# Designing a nanobody against a thioredoxin domain-containing protein

The target is a thioredoxin domain-containing protein from Euteleostomi, or possibly one domain of it.

Target sequence: MVGVKVIGNDSEFQPELTSAGSRLAVVKFTMAGCRPCVRISPAFNMLSNKYPHVVFLEVDVHVCQATAAANNISATPTFLFFRNKVRIDQYQGADASGLEEKIKQHFKKNYYCFHCLTLILLTKLT

Starting nanobody, numbered sequentially along the chain: QVQLVESGGGLVQAGGSLRLSCAASESLSDDSAMGWFRQAPGPEREFVATIFLFNDATYYRNSVKGRFTISRDNAKNTVYLQMNNMKPEDTAVYYCAASRSSSGYRAENYDYWGQGTQVTVSS

The two are predicted to dock like this:
């Protein structure tokens, strides 16, 4: 059971990325008065339940101004994808299908990356 | 062209209250934001408060939270800034601003600006 974790201030963002570790983290940058942000919110919550092994975070650009600036957020909603605290992709839009496709893409890449690393290590041992 | 007209500025004693009004010459779409910025002598205009017409969500500069309240009257295309417990550092020219799209704290995202109204807080 997981849900969307709301980041309450700028000091909370990096610890949550650290806690996510090697799991895919999907971070929604949002603003309360943003109509497309409000529209996609139910789907984002649904995706957090559908992919319980993916970490879903929400950052309000007004509440977390330094975090938004450091990540070069110029529009909302913007979804950033992290793994091992490294930004690996982004999705800028309010289409739930497009967002889920990005999640699937990086979920499969995570699986393949783990297998590739394991195969490389096994090859070196043999 | 949307024109914004501020009123309600003036001189107030520290600890006092003022209410600013900003009337828009025509209705803005509900995708718009309206807000207040201020400029003291010196650097750039600083964000004070904004209200989003879509859902009346509000944001405030931290230094005015709990003292200032932004609100609007949809029927009159008017936005208000109620300023309570005023301090000398609140002294500035206050500008009403409006954006055609949802916008927040950044002045560069606002398309229309009023002429400004002086607010002076004496100690």
């Amino acid at each position: 059971m997981v849900g969307v974790k709301v980041i309450g201030n700028d000091s909370e963002f990096q610890p949550e990325l650290t806690s996510a570790g090697s799991r895919l983290a999907v971070v929604k940058f949002t603003m309360a008065g943003c109509r497309p942000c409000v529209r996609i919110s139910p789907a984002f919550n649904m995706l957090s339940n559908k992919y319980p092994h993916v970490v879903f975070l929400e950052v309000d650009v007004h509440v977390c101004q330094a975090t938004a600036a450091a990540n070069n957020i110029s529009a909302t909603p913007t979804f950033l994808f992290f793994r091992n605290k490294v930004r690996i992709d982004q999705y800028q839009g309010a289409d739930a299908s497009g967002l889920e496709e990005k999640i699937k893409q990086h979920f499969k890449k995570n699986y393949y990356c783990f297998h590739c690393l394991t195969l490389i290590l096994l090859t070196k041992l043999t | 062209q949307v024109q914004l007209v501020e009123s309600g500025g003036g001189l107030v004693q520290a600890g006092g209250s003022l209410r600013l009004s900003c009337a828009a010459s025509e209705s803005l779409s509900d995708d718009s934001a309206m807000g207040w910025f201020r400029q003291a002598p010196g650097p750039e205009r600083e964000f004070v408060a904004t209200i989003f017409l879509f859902n009346d969500a509000t944001y405030y500069r931290n230094s005015v939270k709990g003292r200032f309240t932004i609100s609007r009257d949809n029927a009159k295309n008017t936005v208000y800034l109620q300023m309570n417990n005023m301090k000398p550092e609140d002294t500035a020219v206050y500008y009403c601003a409006a954006s055609r799209s949802s916008s927040g704290y950044r002045a560069e995202n606002y398309d229309y600006w009023g002429q400004g109204t002086q607010v002076t807080v004496s100690s």

Every structure and binding outcome here comes from computation, and none has been measured.

1. What does Asp31Tyr/Ala57Leu/Tyr59Ala do to the starting nanobody? Its Asp31 forms a salt bridge with target Arg35, and its Ala57 rests on target Ala32. Its Tyr59 lies against target Met31, Ala32, Asp60 and His62, hydrogen bonding to Asp60 and the Ala32 backbone. Prediction: The mutant is far less likely to bind, by the model, so the starting design remains the parent, meaning the best design so far. No reliable binding mode emerges. Losing both a salt bridge and the tyrosine's contacts could explain this, though the swaps are not separated.

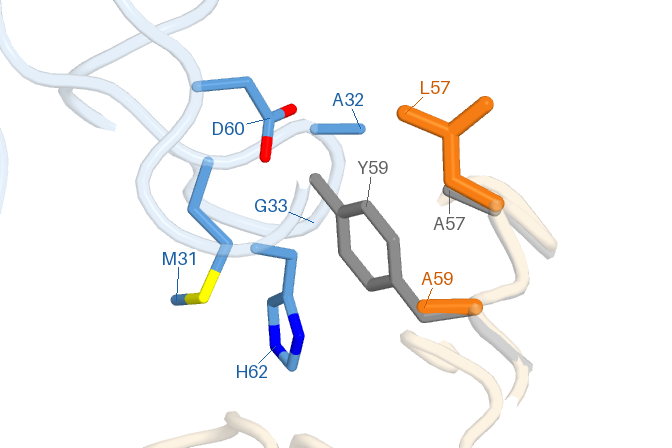
Tyr59Ala and Ala57Leu are overlaid on the parent's pose near target Met31, Ala32, Gly33, Asp60 and His62, with old side chains gray, new ones orange and target residues blue. Throughout, dashed lines are the polar contacts of just the one model drawn; only those that persist from model to model count as bonds in the text.

2. How does Gly104Lys/Arg106Lys in CDR3 fare? Gly104 only grazes target Met31 and His62, and Arg106 grazes target Ile73. Prediction: The pair is predicted to stabilize the complex, and this mutant becomes the parent. Lys106 hydrogen bonds to the target's Ile73 backbone and rests on Ser74, while Lys104 makes little contact. Binder Ser103 gains a backbone hydrogen bond with target Thr76, framework Phe47 meets target His62, and some other contacts are lost. The benefit may come from the loop settling differently.

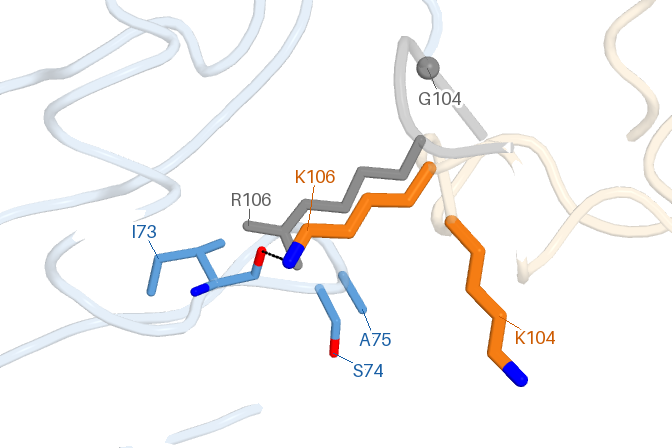
Gly104Lys/Arg106Lys is shown near target Ile73, Ser74 and Ala75, with the earlier binder overlaid on the mutant's pose.

3. What follows from Phe54Trp/Ser102Ile? Phe54 in CDR2 lies against target Arg35 and Val38, and Ser102 in CDR3 hydrogen bonds to the target's Gly33 backbone. Prediction: Strong destabilization is predicted, and the parent stays. The model cannot place the mutant with confidence. Both new side chains are larger, so crowding at either site is possible.

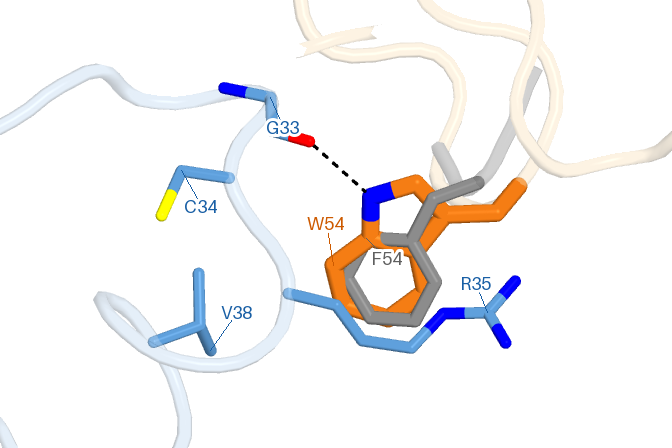
Phe54Trp is shown beside target Gly33, Cys34, Arg35 and Val38.

4. What is the effect of Asn55Gln/Ser103Ala? Asn55 in CDR2 hydrogen bonds to the target's Ala32 backbone, and Ser103 pairs backbone to backbone with target Thr76. Prediction: By the model, binding becomes much less likely, and both swaps are dropped. No dependable arrangement is found. Glutamine may be too long to preserve the bond to Ala32, but a cost from the alanine cannot be excluded.

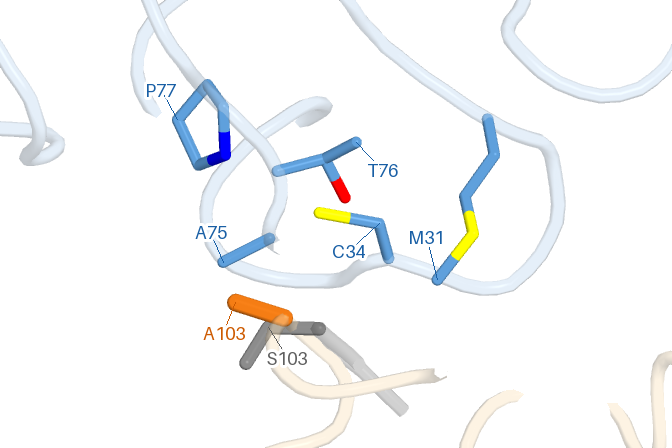
Ser103Ala is shown among target Met31, Cys34, Ala75, Thr76 and Pro77.

5. What happens with Asp31Thr alone, at a CDR1 position that forms a salt bridge with target Arg35? Prediction: This swap is predicted to destabilize the complex greatly and is not kept. The mutant has no convincing docked position. Threonine is uncharged, which suggests that the charge pairing with Arg35 is an important anchor.

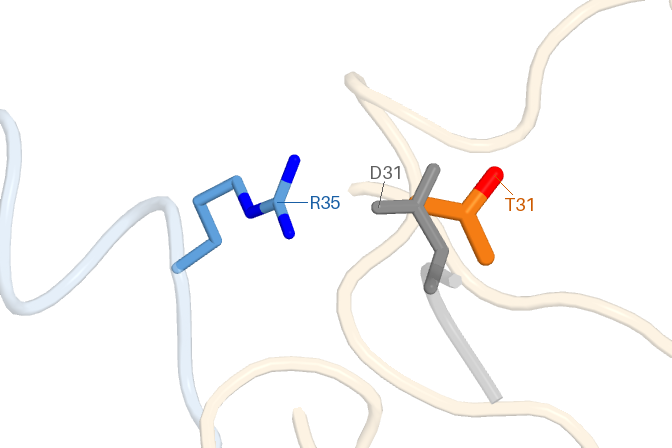
Asp31Thr is shown next to target Arg35.

6. How does Asp30Glu/Lys104Gly compare with the parent? Asp30 in CDR1 also forms a salt bridge with target Arg35, while Lys104 brushes target Met31, Ser74 and Ala75. Prediction: The model rates the mutant less likely to bind, so the parent stands. Glu30 keeps the salt bridge. However, binder Ser102 and Tyr105 lose hydrogen bonds to the backbones of target Gly33 and Ile73, respectively, and Tyr105 leaves target Met31. A flexible glycine may loosen CDR3, although that swap is not isolated.

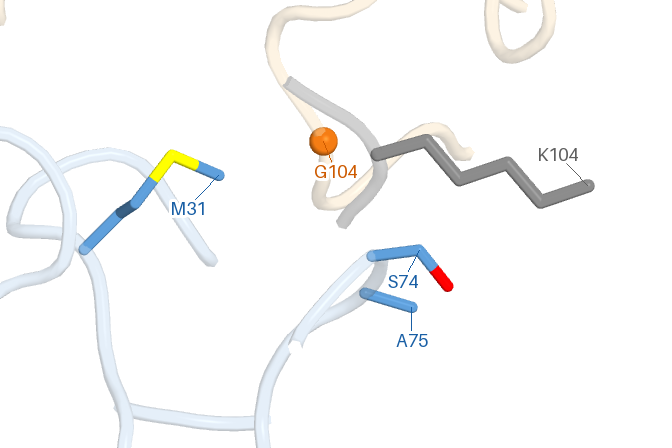
Lys104Gly is shown with target Met31, Ser74 and Ala75.

7. What does Phe54Pro do where the binder's aromatic ring covers Arg35 and Val38 on a target helix? Prediction: A large destabilization is predicted, and Phe54 is retained. The modelled placement is unreliable. Proline probably cannot cover the same surface, and it may also distort the CDR2 backbone.

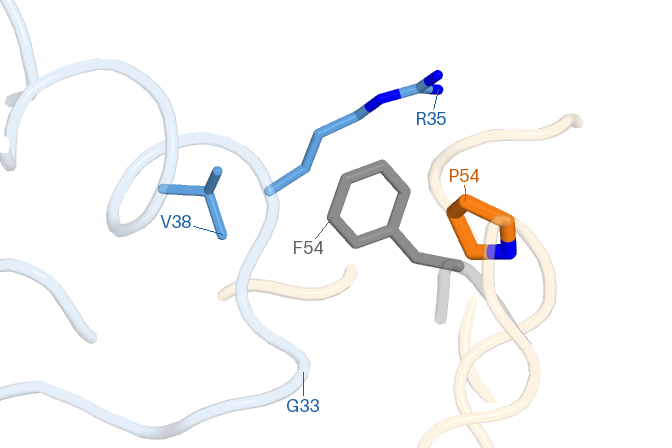
Phe54Pro is shown near target Gly33, Arg35 and Val38.

8. What results from Asp30Glu/Tyr59Leu? Asp30 pairs with target Arg35. Tyr59 in CDR2 contacts target Met31, Asp60 and His62 and hydrogen bonds to Asp60 and the Ala32 backbone. Prediction: This mutant is less likely to bind, by the model, and is set aside. Glu30 holds the salt bridge, but Leu59 reaches only target His62, which binder Phe47 no longer touches. Leucine lacks tyrosine's ring and hydroxyl, a plausible source of the loss.

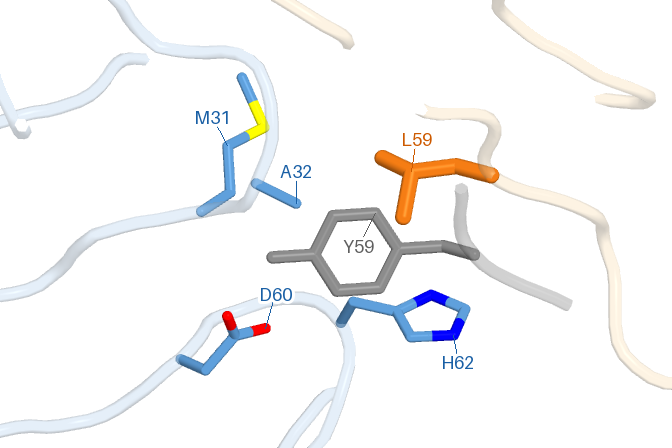
Tyr59Leu is shown with target Met31, Ala32, Asp60 and His62.

9. How does the complex respond to Ser103Thr, at the CDR3 residue whose backbone bonds to that of target Thr76? Prediction: The swap is predicted to stabilize the complex and is carried forward. Thr103 keeps the backbone bond and adds contact with target Pro36, although binder Tyr59 loses touch with target Met31. The extra methyl group probably fills a small space beside the nonpolar proline ring.

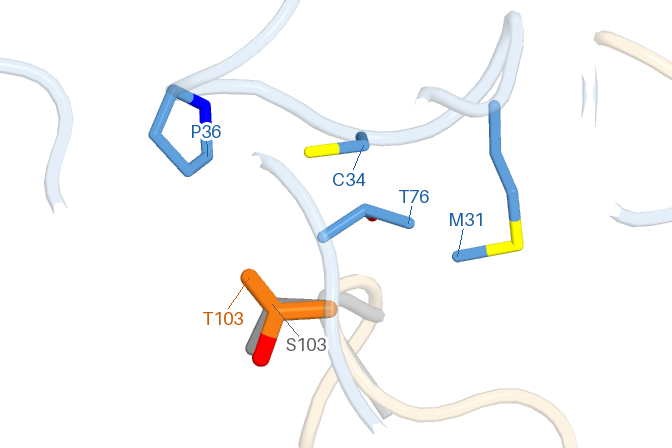
Ser103Thr is shown among target Met31, Cys34, Pro36 and Thr76.

10. What does Ala57Val/Ser101Asp/Ser102Gly do? Ala57 in CDR2 sits on target Ala32. In CDR3, Ser101 has no lasting contact, and Ser102 now only skims target Met31, Gly33, Cys34, Arg35 and Thr76. Prediction: Binding is more likely, by the model, and all three swaps enter the parent. Val57 covers target Ala32 and Gly33, and binder Tyr59 regains target Met31. Asp101 makes no steady contact and Gly102 very little. Valine's fuller packing is a reasonable explanation, but the gain belongs to the set.

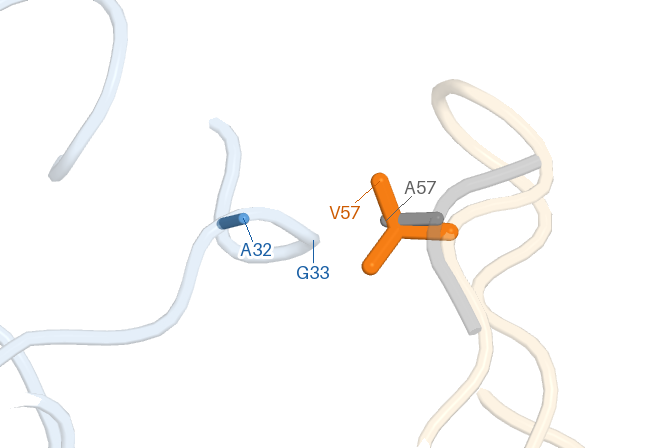
Ala57Val is shown against target Ala32 and Gly33.

11. What comes of Asn55Asp/Thr103Ile/Asn109Glu? Asn55 bonds to the target's Ala32 backbone, Thr103 touches target Cys34 and Pro36 while bonding to Thr76, and Asn109 in CDR3 grazes target Ser74. Prediction: The combination is predicted to destabilize the complex severely and is discarded. No trustworthy complex is modelled. A charged aspartate side chain cannot donate a hydrogen bond as asparagine can, and isoleucine may be too bulky, but neither idea is tested alone.

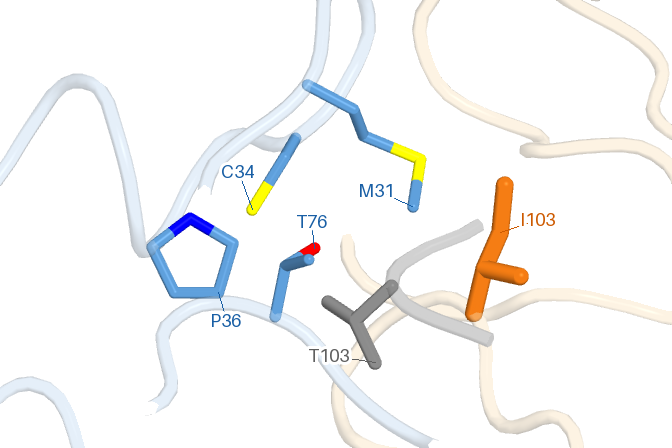
Thr103Ile is shown beside target Met31, Cys34, Pro36 and Thr76.

12. How does Phe54Tyr/Asn55Met/Tyr59Trp in CDR2 fare? Phe54 covers target Arg35 and Val38, Asn55 and Tyr59 bond to the target's Ala32 backbone, and Tyr59 also engages target Met31, Asp60 and His62. Prediction: The model finds binding far less likely, leaving the parent unchanged. The binder's position is uncertain. Removing both the asparagine amide and the Tyr59 hydroxyl may dismantle the hydrogen bonding around Ala32.

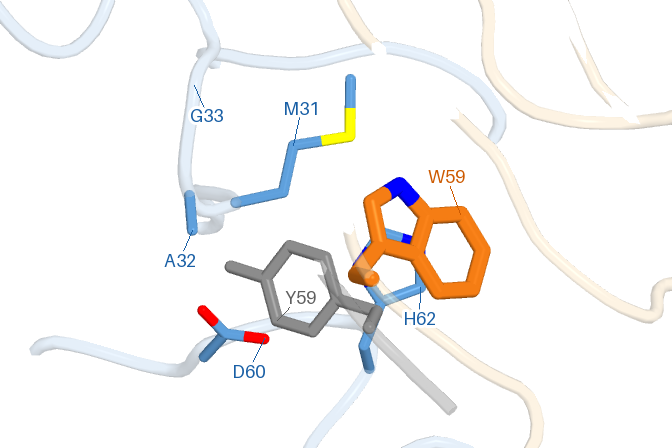
Tyr59Trp is shown with target Met31, Ala32, Gly33, Asp60 and His62.

13. What is the effect of Leu53Trp, at a CDR2 position with no consistent target contact? Prediction: It is predicted to destabilize the complex, so the parent stays. Trp53 has no consistent contact either, and binder Phe47 loses its hold on target His62. The effect may be indirect, as the contacts at position 53 do not explain it.

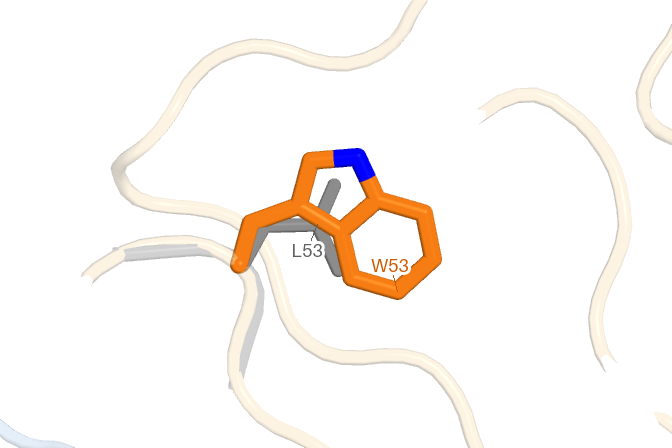
Leu53Trp is shown with no target residue near enough to draw.

14. What does Phe54Tyr do by itself, where the binder's ring meets target Arg35 and Val38? Prediction: By the model, the mutant is less likely to bind, and it is not kept. Tyr54 touches the same residues, so the contacts offer no clear cause. The added hydroxyl may be poorly accommodated.

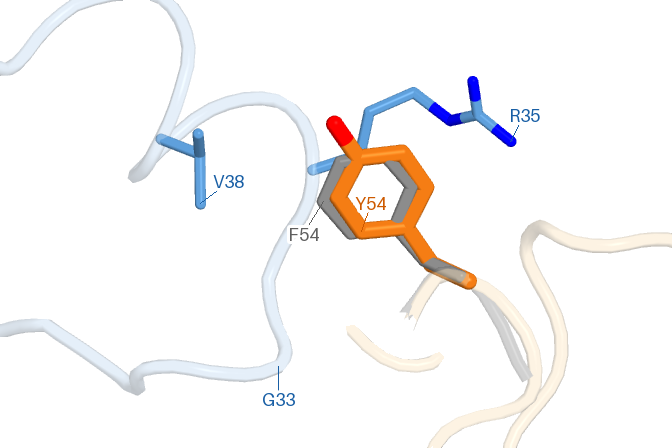
Phe54Tyr is shown near target Gly33, Arg35 and Val38.

15. What happens with Asp30Glu/Leu53Trp/Ser99Asp? Asp30 forms a salt bridge with target Arg35, while neither Leu53 nor CDR3's Ser99 steadily touches the target. Prediction: Together the swaps are predicted to stabilize the complex, and the mutant becomes the parent. Glu30 keeps the bridge, Trp53 and Asp99 make no lasting contact, and binder Tyr105 leaves target Met31. These contacts do not explain the gain. Leu53Trp is unfavorable alone, so its companions apparently matter, but their roles cannot be separated.

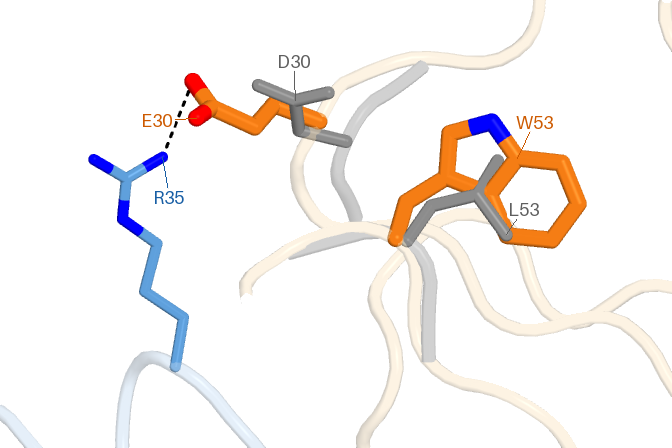
Asp30Glu and Leu53Trp are shown with target Arg35.

Mutant 15 is the best design overall and is far more likely to bind than the starting nanobody, by the model. It carries Asp30Glu/Leu53Trp/Ala57Val/Ser99Asp/Ser101Asp/Ser102Gly/Ser103Thr/Gly104Lys/Arg106Lys.

Final sequence: QVQLVESGGGLVQAGGSLRLSCAASESLSEDSAMGWFRQAPGPEREFVATIFWFNDVTYYRNSVKGRFTISRDNAKNTVYLQMNNMKPEDTAVYYCAADRDGTKYKAENYDYWGQGTQVTVSS

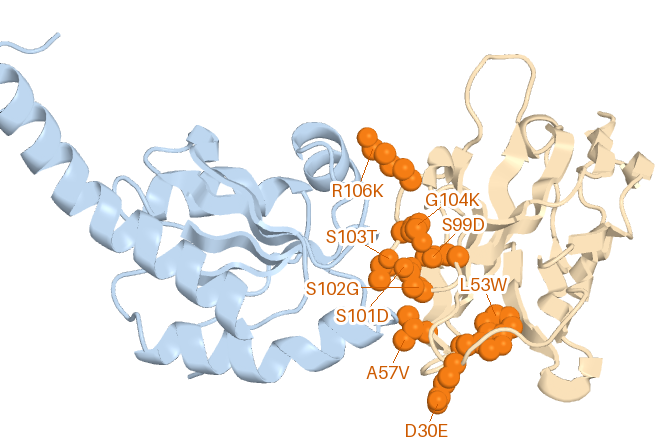
The whole final complex is shown with the target pale blue, the binder pale orange and the side chains that differ from the start as orange spheres.

Against this target, the predictions favor acidic side chains at binder positions 30 and 31, facing target Arg35. Either aspartate or glutamate makes the bridge at 30, while 31 is best left as aspartate. In CDR2 they favor phenylalanine at 54 against the target helix, with Phe52 and a compact nonpolar residue such as Val57 over the target loop from Met31 to Gly33. Binder Asn55 and Tyr59 supply hydrogen bonds to the target's Ala32 backbone, and Tyr59 adds one to target Asp60.

In CDR3, the predictions favor threonine at 103, which combines packing against target Pro36 with a backbone bond to target Thr76. Binder Tyr105 lies across target Val61, His62, Ala68 and Ser74 and bonds to the Ser74 backbone, supported by binder Phe47 at His62 and Lys106 at Ser74.

The clearest things to avoid are losing the charge at binder position 31 and putting proline or tyrosine at 54. Replacing Asn55 or Tyr59, or introducing tryptophan at 54 or isoleucine at 102 or 103, also looks unfavorable, though that evidence comes only from combined swaps.